Designing a Minibinder for a Streptomyces Protease

The target is the extracellular small neutral protease of Streptomyces sp. MZ04, or possibly one domain of it. The site combines an acidic helical stretch with a neighbouring pocket, and the binder has 73 residues. All structures and binding effects here are computed predictions, not measurements.

Target sequence: MSPHRLKTLLVAFGLTPLACLAFTQNSVFASQDDSGTGVRVITYDTRGAAEYRAAIDQGAKEWNASVKSIRLEPGTPADITAHADSGWPHAEPSGLGTGRFVMGEQAVDDGHDATRIAAHELGHILGLPDNRTGRCEDLMSGASAGTGCTSSRPSDAEATTVDAKFSAG

Starting binder: SFEEALELAETLDFEGVFAGMSFEEAYEVFKEIKERHAAGELGWTAEDWEEFKATYQRYRARALALSDEPDWH

Folding the sequences together gives this model.
């Protein structure tokens, strides 16, 4: 009953009359805790992002579908704040998984996909540098993939790199 | 000039608006016309706005393809 430290596979023995030992409960409740050895929850706040809140929420959803080490959730106090401005998008990390970023209206006006912009800037906060390959499948290629690129999903390599950064910590 | 660009926009001659402009000039013109449309000053339909925006974006895409100009990152 006590959902504790360890799971489940607490050692109980000698119970031949009861089938419950075969299940050894290893998988039950063992990982209900998301402390320092589990998934890190990173909160984000889009109240400063004007019309881009939905694009940012979708970008966060794409990251959550792609990585295992962290989970982006709306919330306050926020680890990440999102903003909007008339200039170019950019990110200002203040530590791994913390910082601020700006949805720059000029990139949207040029025809770049707002969800891709948001996911790209989140990638910077999650520790990725620019990687301007020109390929649409590379989220950190950013604008170099052209305005016809609407992918907002990190590549497998990008997701693996983020998971490595957050697991090493 | 901006006044020439505005006259072309007001008469729905979107193809001429950005002719001969630098990237910086074209975006400043686009922003100003966007603000006037948002304020209702141009009398444009939603279709007029979408055509103007698409015209700017085609101009920008062609200009970017001919240049190594940095974009957002």
């Amino acid at each position: 009953m006590s959902p504790h430290r360890l799971k489940t596979l607490l050692v109980a023995f000698g119970l031949t009359p009861l089938a419950c030992l075969a299940f050894t409960q290893n998988s039950v409740f063992a990982s209900q805790d998301d402390s320092g050895t589990g998934v890190r929850v990173i909160t984000y706040d889009t109240r400063g992002a004007a019309e881009y809140r939905a694009a940012i929420d979708q970008g966060a959803k794409e990251w959550n579908a792609s990585v295992k080490s962290i989970r982006l959730e709306p919330g306050t106090p926020a680890d990440i704040t999102a903003h909007a401005d008339s200039g170019w998008p950019h990110a200002e990390p203040s530590g791994l998984g913390t910082g601020r970023f700006v949805m720059g209206e000029q990139a949207v006006d040029d025809g770049h996909d707002a969800t891709r912009i948001a996911a790209h800037e989140l990638g910077h906060i999650l520790g990725l540098p620019d990687n301007r390959t020109g390929r649409c499948e590379d989220l950190m290629s950013g604008a170099s993939a052209g305005t016809g690129c609407t992918s907002s999903r990190p590549s497998d390599a990008e997701a693996t790199t983020v998971d490595a950064k957050f697991s090493a910590g | 000039s901006f006044e020439e660009a505005l006259e072309l926009a007001e008469t729905l001659d979107f193809e001429g608006v950005f002719a001969g402009m630098s990237f910086e000039e074209a975006y400043e013109v686009f922003k100003e016309i966007k603000e006037r449309h948002a304020a209702g000053e141009l009398g444009w339909t939603a279709e007029d706005w979408e055509e103007f925006k698409a015209t700017y974006q085609r101009y920008r895409a062609r200009a970017l393809a001919l240049s190594d100009e940095p974009d957002w990152h």

The binder's third and fourth helices face the target's Glu105, Gln106, Asp109 and Asp110. The binder's tail places Trp72 among the target's Trp88, Pro89, His112, Ile117 and His120. The starting binder is the current lead until a design surpasses it.

1. Q: Binder Gln57, in helix 4, hydrogen-bonds to the target's Asp109 backbone and rests against Asp110 and Gly111. After Q57V, is binding predicted to be more or less avid? A: Less avid, it seems. No reliable pose emerges, perhaps because short, nonpolar valine cannot supply that bond.

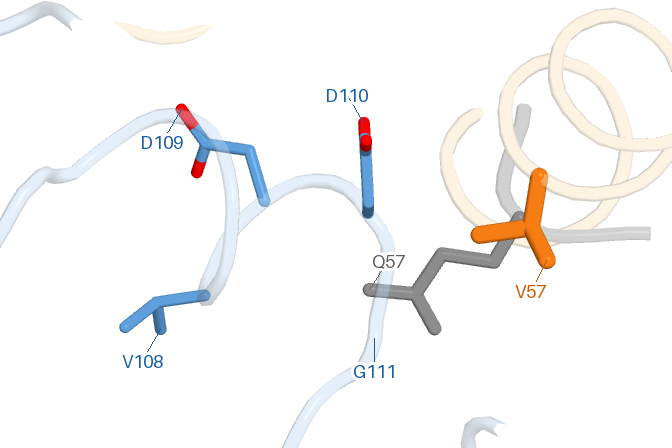
Q57V near target Asp109, Asp110 and Gly111, with the old side chain gray, the new one orange and target residues blue. Here and below, any dashes link polar atoms that lie close in one sampled model; the text counts only contacts that most of the models share.

2. Q: Binder Phe30, in helix 3, lies against target Asp109, while Arg60, in helix 4, forms a salt bridge with Asp110. Might F30L with R60E weaken predicted binding? A: Yes, greatly. The placement becomes uncertain. Glutamate may repel Asp110, though either substitution could be responsible.

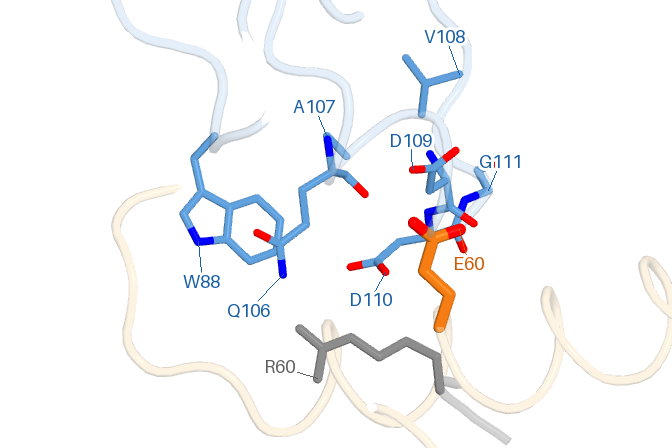
R60E overlaid on the earlier pose, near target Asp109 and Asp110.

3. Q: Binder Tyr27, in helix 3, contacts target Gln106 and Asp109 and hydrogen-bonds to the latter. Is Y27V predicted to be stronger or weaker than the current lead? A: Much weaker, with no dependable pose. Valine has neither a ring nor a hydrogen-bonding group, and both may matter.

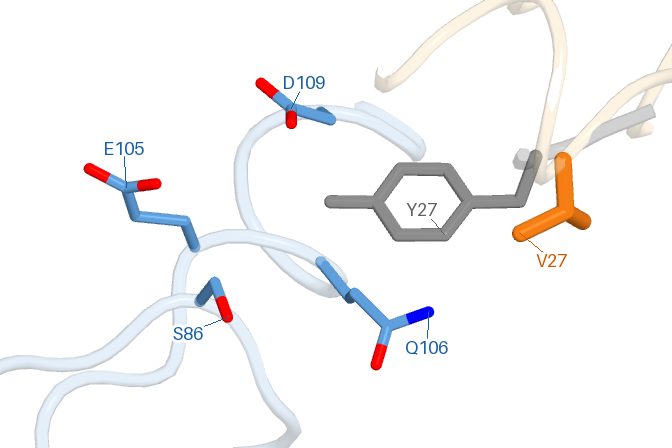
Y27V near target Gln106 and Asp109.

4. Q: Binder Phe30 touches target Asp109, and the tail's Asp71 touches Trp88 and Ala143, close to the like-charged Asp110. After F30M and D71N, does modelled avidity rise or fall? A: It falls, and the pose is unresolved. Any relief of repulsion apparently fails to offset other costs, possibly the lost ring.

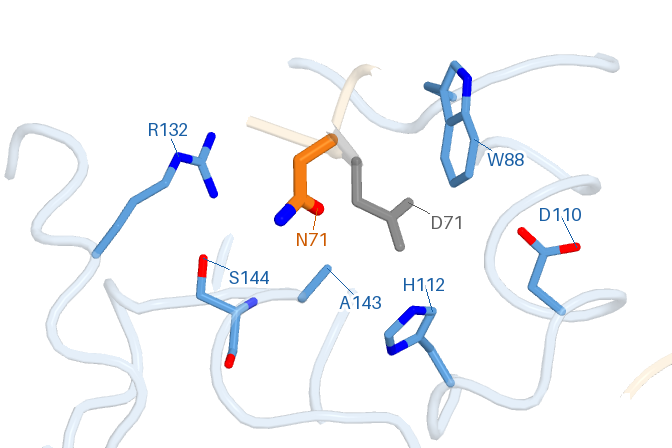
D71N near target Trp88, Asp110 and Ala143.

5. Q: Binder Tyr56, in helix 4, hydrogen-bonds to target Asp110. The terminal His73 bonds to Asp130 and, through its backbone, to His120 and His124. Would Y56L with H73P make a weaker predicted binder? A: Yes, far weaker, without a trustworthy pose. Both new side chains lack hydrogen-bonding groups, a plausible cost at either position.

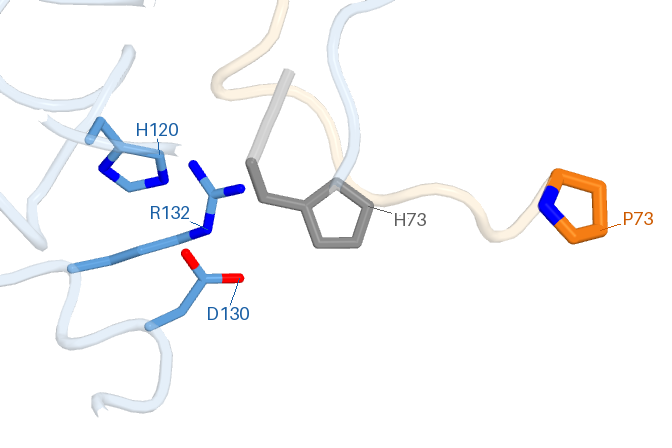
H73P overlaid on the earlier pose, near target His120 and Asp130.

6. Q: Binder Tyr27 bonds to target Asp109, Arg60 pairs with Asp110, and Asp71 meets Trp88 and Ala143. Is the Y27N, R60N, D71N design computed to be stronger or weaker? A: Far weaker. It finds no convincing placement, and the three substitutions cannot be judged separately.

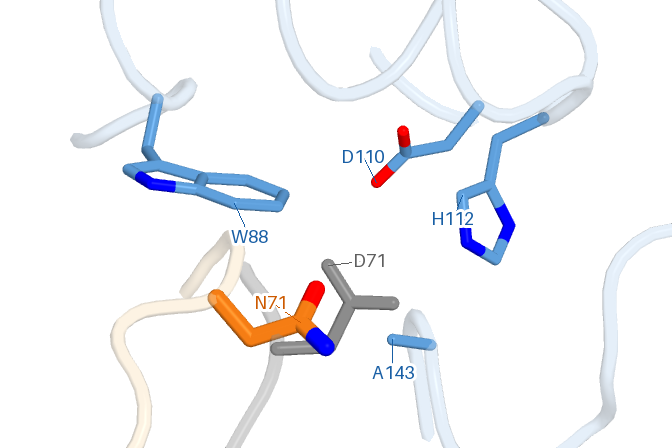
D71N near target Trp88, Asp110 and Ala143.

7. Q: Binder Phe30 leans on target Asp109. After F30W, should we expect more or less avid binding? A: Less avid, apparently. Tryptophan keeps the contact and adds a hydrogen bond to Asp109, while binder His73 trades its backbone bond to target His120 for one to Pro89. These contacts do not clearly explain the decline.

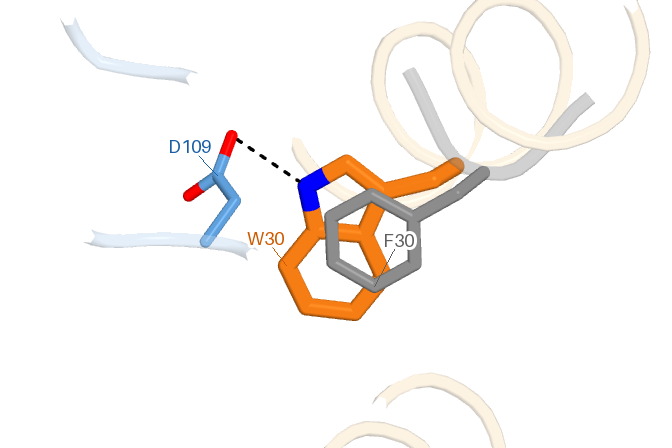
F30W beside target Asp109.

8. Q: Binder Tyr56 hydrogen-bonds to target Asp110. Could Y56R weaken the predicted binding? A: Yes, sharply, leaving the pose in doubt. Arginine would seem to suit an acidic surface, so tyrosine's shape may matter more here than complementary charge.

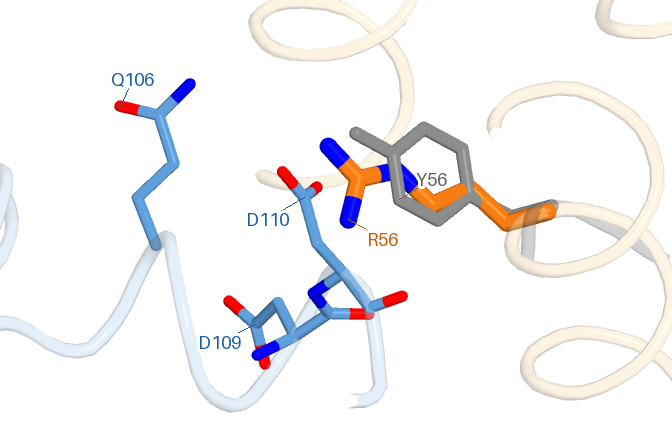
Y56R overlaid on the earlier pose, near target Gln106, Asp109 and Asp110.

9. Q: Binder Tyr27 and Phe30 both meet target Asp109, and Arg60 pairs with Asp110. Is Y27F with F30Y and R60H modelled as stronger or weaker than the current lead? A: Much weaker, with no settled pose. Losing Tyr27's hydroxyl may contribute, but nothing isolates it.

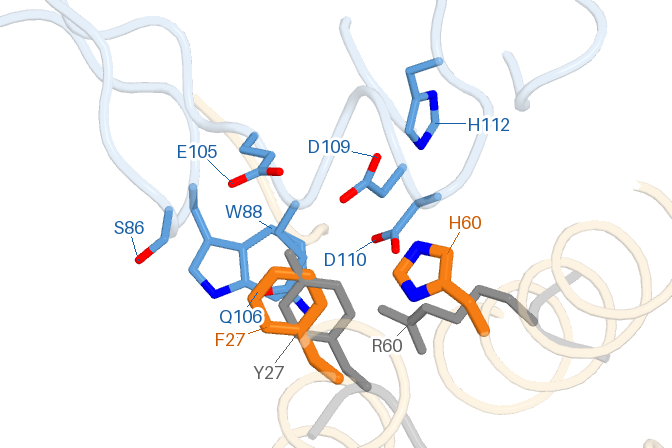
Y27F and R60H near target Gln106, Asp109 and Asp110.

10. Q: Binder Gln57 bonds to the target's Asp109 backbone, Arg60 to Asp110, and His73 to His120, His124 and Asp130. After Q57R, R60T and H73Q, is predicted binding more or less avid? A: Less avid. Arg57 adds a bond to the target's Val108 backbone, but Thr60 only grazes Asp110, and Gln73 keeps just the His124 bond. The losses may outweigh the gain.

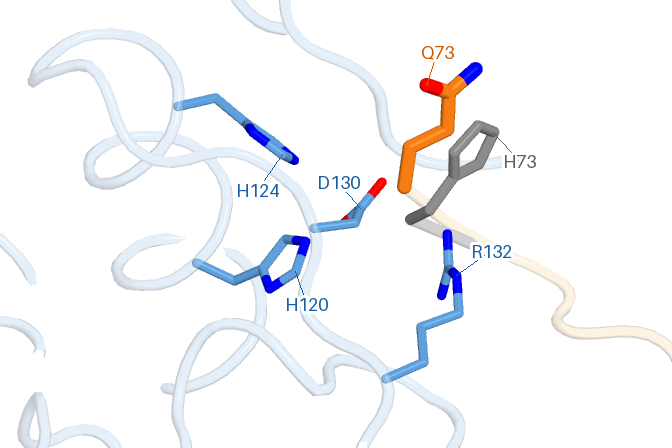
H73Q near target His120, His124 and Asp130.

11. Q: Binder Tyr27 bonds to target Asp109, and His73 to His120, His124 and Asp130. Might Y27F with H73N give a weaker predicted binder? A: Yes, by a wide margin, and its position is unclear. Polar contacts could be suffering at both ends of the interface.

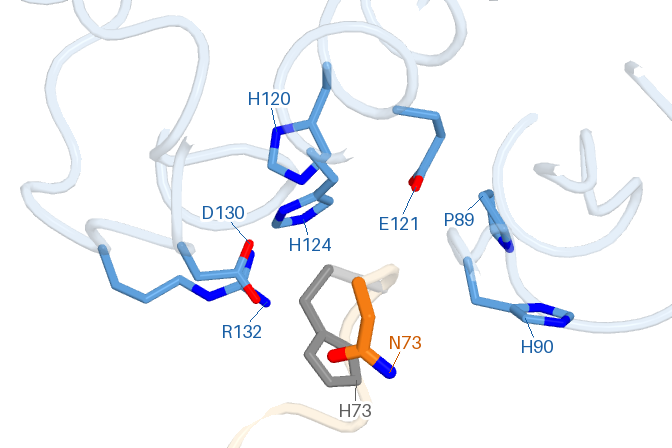
H73N near target His120, His124 and Asp130.

12. Q: Binder Tyr27 bonds to target Asp109, while Asp71 touches Trp88 and Ala143 near Asp110. Is Y27F with D71E expected to be stronger or weaker? A: Far weaker, with no credible pose. Glutamate retains the negative charge, and phenylalanine cannot make tyrosine's hydrogen bond. The recurring losses with Y27F suggest that bond matters, although the substitution never appears alone.

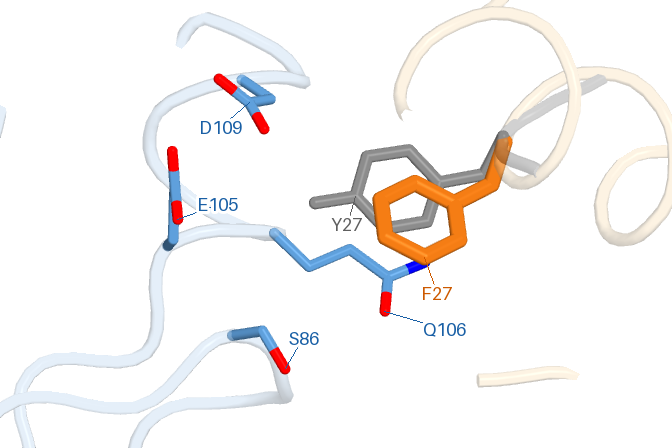
Y27F overlaid on the earlier pose, near target Gln106 and Asp109.

13. Q: Binder Arg60 pairs with target Asp110, and Asp71 lies near that acid, touching Trp88 and Ala143. After R60S and D71P, is modelled binding more or less avid? A: More avid, so this design becomes the current lead. Ser60 hydrogen-bonds to Asp110, and Pro71 keeps both packing partners, though binder Gln57 loses target Gly111 and His73 loses its His124 bond. Proline may remove repulsion and stiffen the tail. Designs with Asn71 fare poorly, so neutrality is no guarantee, and the credit belongs to the pair.

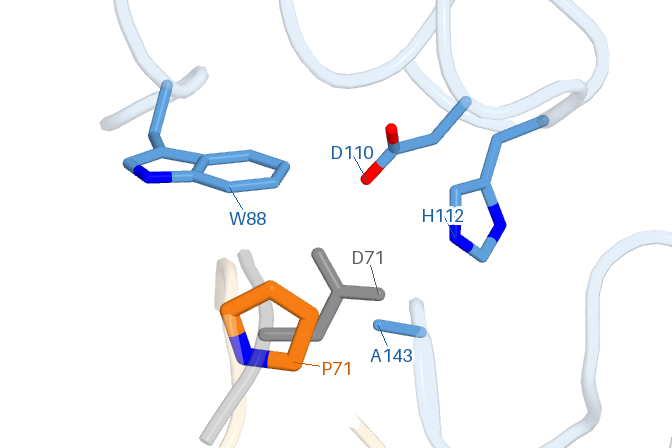
D71P near target Trp88, Asp110 and Ala143.

14. Q: Binder Tyr27 bonds to target Asp109, Ser60 bonds to Asp110, and Pro71 rests on Trp88 and Ala143. Would Y27N, S60A and P71L weaken predicted binding? A: Yes, severely. The binder shifts: Asn27 merely brushes target Gly87, Trp88 and His90, while Ala60 and Leu71 make no lasting contact. Binder Lys34 also loses its salt bridge to target Glu105. Removing several anchors together probably lets the binder slide.

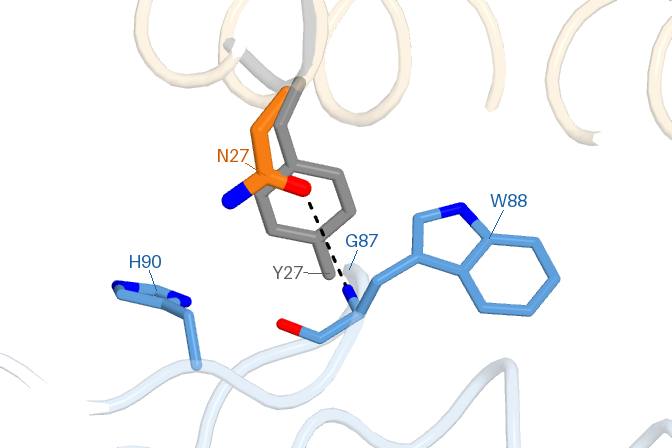
Y27N near target Gly87, Trp88 and His90, with the old binder overlaid on the new pose.

15. Q: Binder Lys34, in helix 3, forms salt bridges with target Glu105 and Asp109. Is K34N predicted to be stronger or weaker than the current lead? A: Much weaker, with no reliable pose. Asparagine likely lacks the reach and charge to join the two acids.

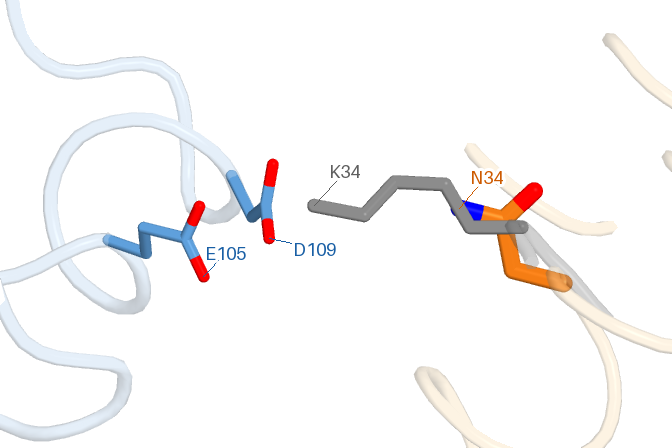
K34N near target Glu105 and Asp109.

16. Q: Binder Tyr27 contacts target Gln106 and Asp109, hydrogen-bonding only to Asp109. After Y27H, is computed binding more or less avid? A: Far more avid, making this the current lead. His27 packs against and bonds to both residues. Binder Phe23 now touches target Gln106, and Tyr56 exchanges its Asp110 bond for one to Gln106 while settling against Asp109. A compact ring with two polar nitrogens appears to combine packing and bonding better than the other side chains tried.

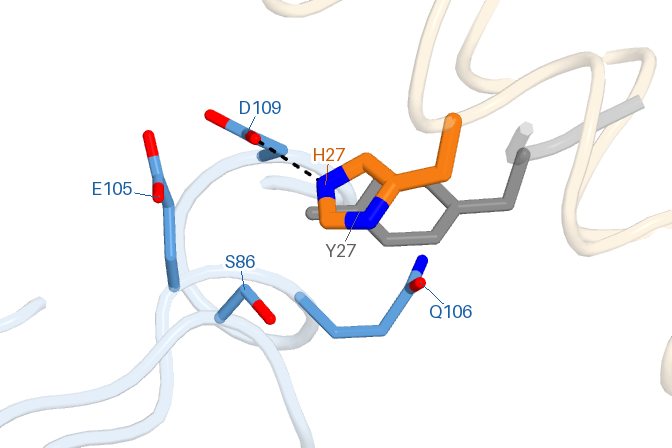
Y27H near target Gln106 and Asp109.

17. Q: Binder Lys31, in helix 3, touches target Glu105. In helix 4, Gln57 bonds to the Asp109 backbone and touches Asp110, while Leu66 has no stable target contact. Might K31R, Q57R and L66A weaken predicted binding? A: Not weaker; stronger, in fact, and all three carry forward. Arg31 forms a salt bridge with Glu105 and reaches Ser86. Arg57 keeps the backbone bond and adds contact with Gly111, while Ala66 stays clear. The arginines plausibly suit this acidic surface, but no substitution is isolated, and Q57R also appears in the weaker design 10.

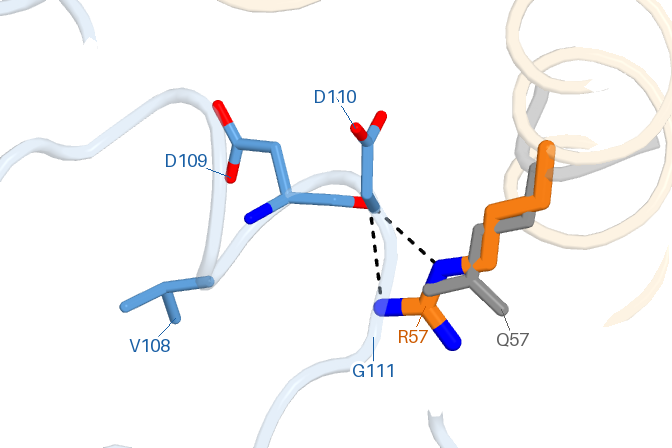
Q57R near target Asp109, Asp110 and Gly111.

Design 17 is the best overall, carrying Y27H, K31R, Q57R, R60S, L66A and D71P. It is predicted to bind far better than the start, with a confidently modelled interface.

Final binder: SFEEALELAETLDFEGVFAGMSFEEAHEVFREIKERHAAGELGWTAEDWEEFKATYRRYSARALAASDEPPWH

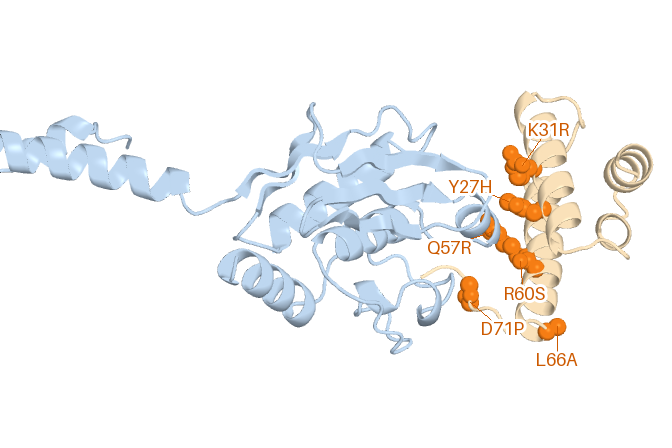
The final complex, with the target pale blue, the binder pale orange and side chains that differ from the start as orange spheres.

Against the target's Gln106 and Asp109, the predictions favor a small polar ring at binder position 27, supported by Phe23, Phe30 and Tyr56. They favor long, positive side chains facing Glu105, with firmer evidence for Lys34 than for Arg31. Position 57 appears to need a long hydrogen-bond donor for the Asp109 backbone. Near Asp110, Ser60 and Pro71 are favored as a pair. Binder Trp72 makes extensive pocket contacts but is never substituted, and His73 beside target Asp130 is changed only in combinations, all predicted to be weaker.

The predictions argue against valine at binder position 27 or 57, asparagine at 34, tryptophan at 30 and arginine at 56, and more tentatively against Phe27 or acids near target Asp110. Positive charge appears to help only where the side chain also fits.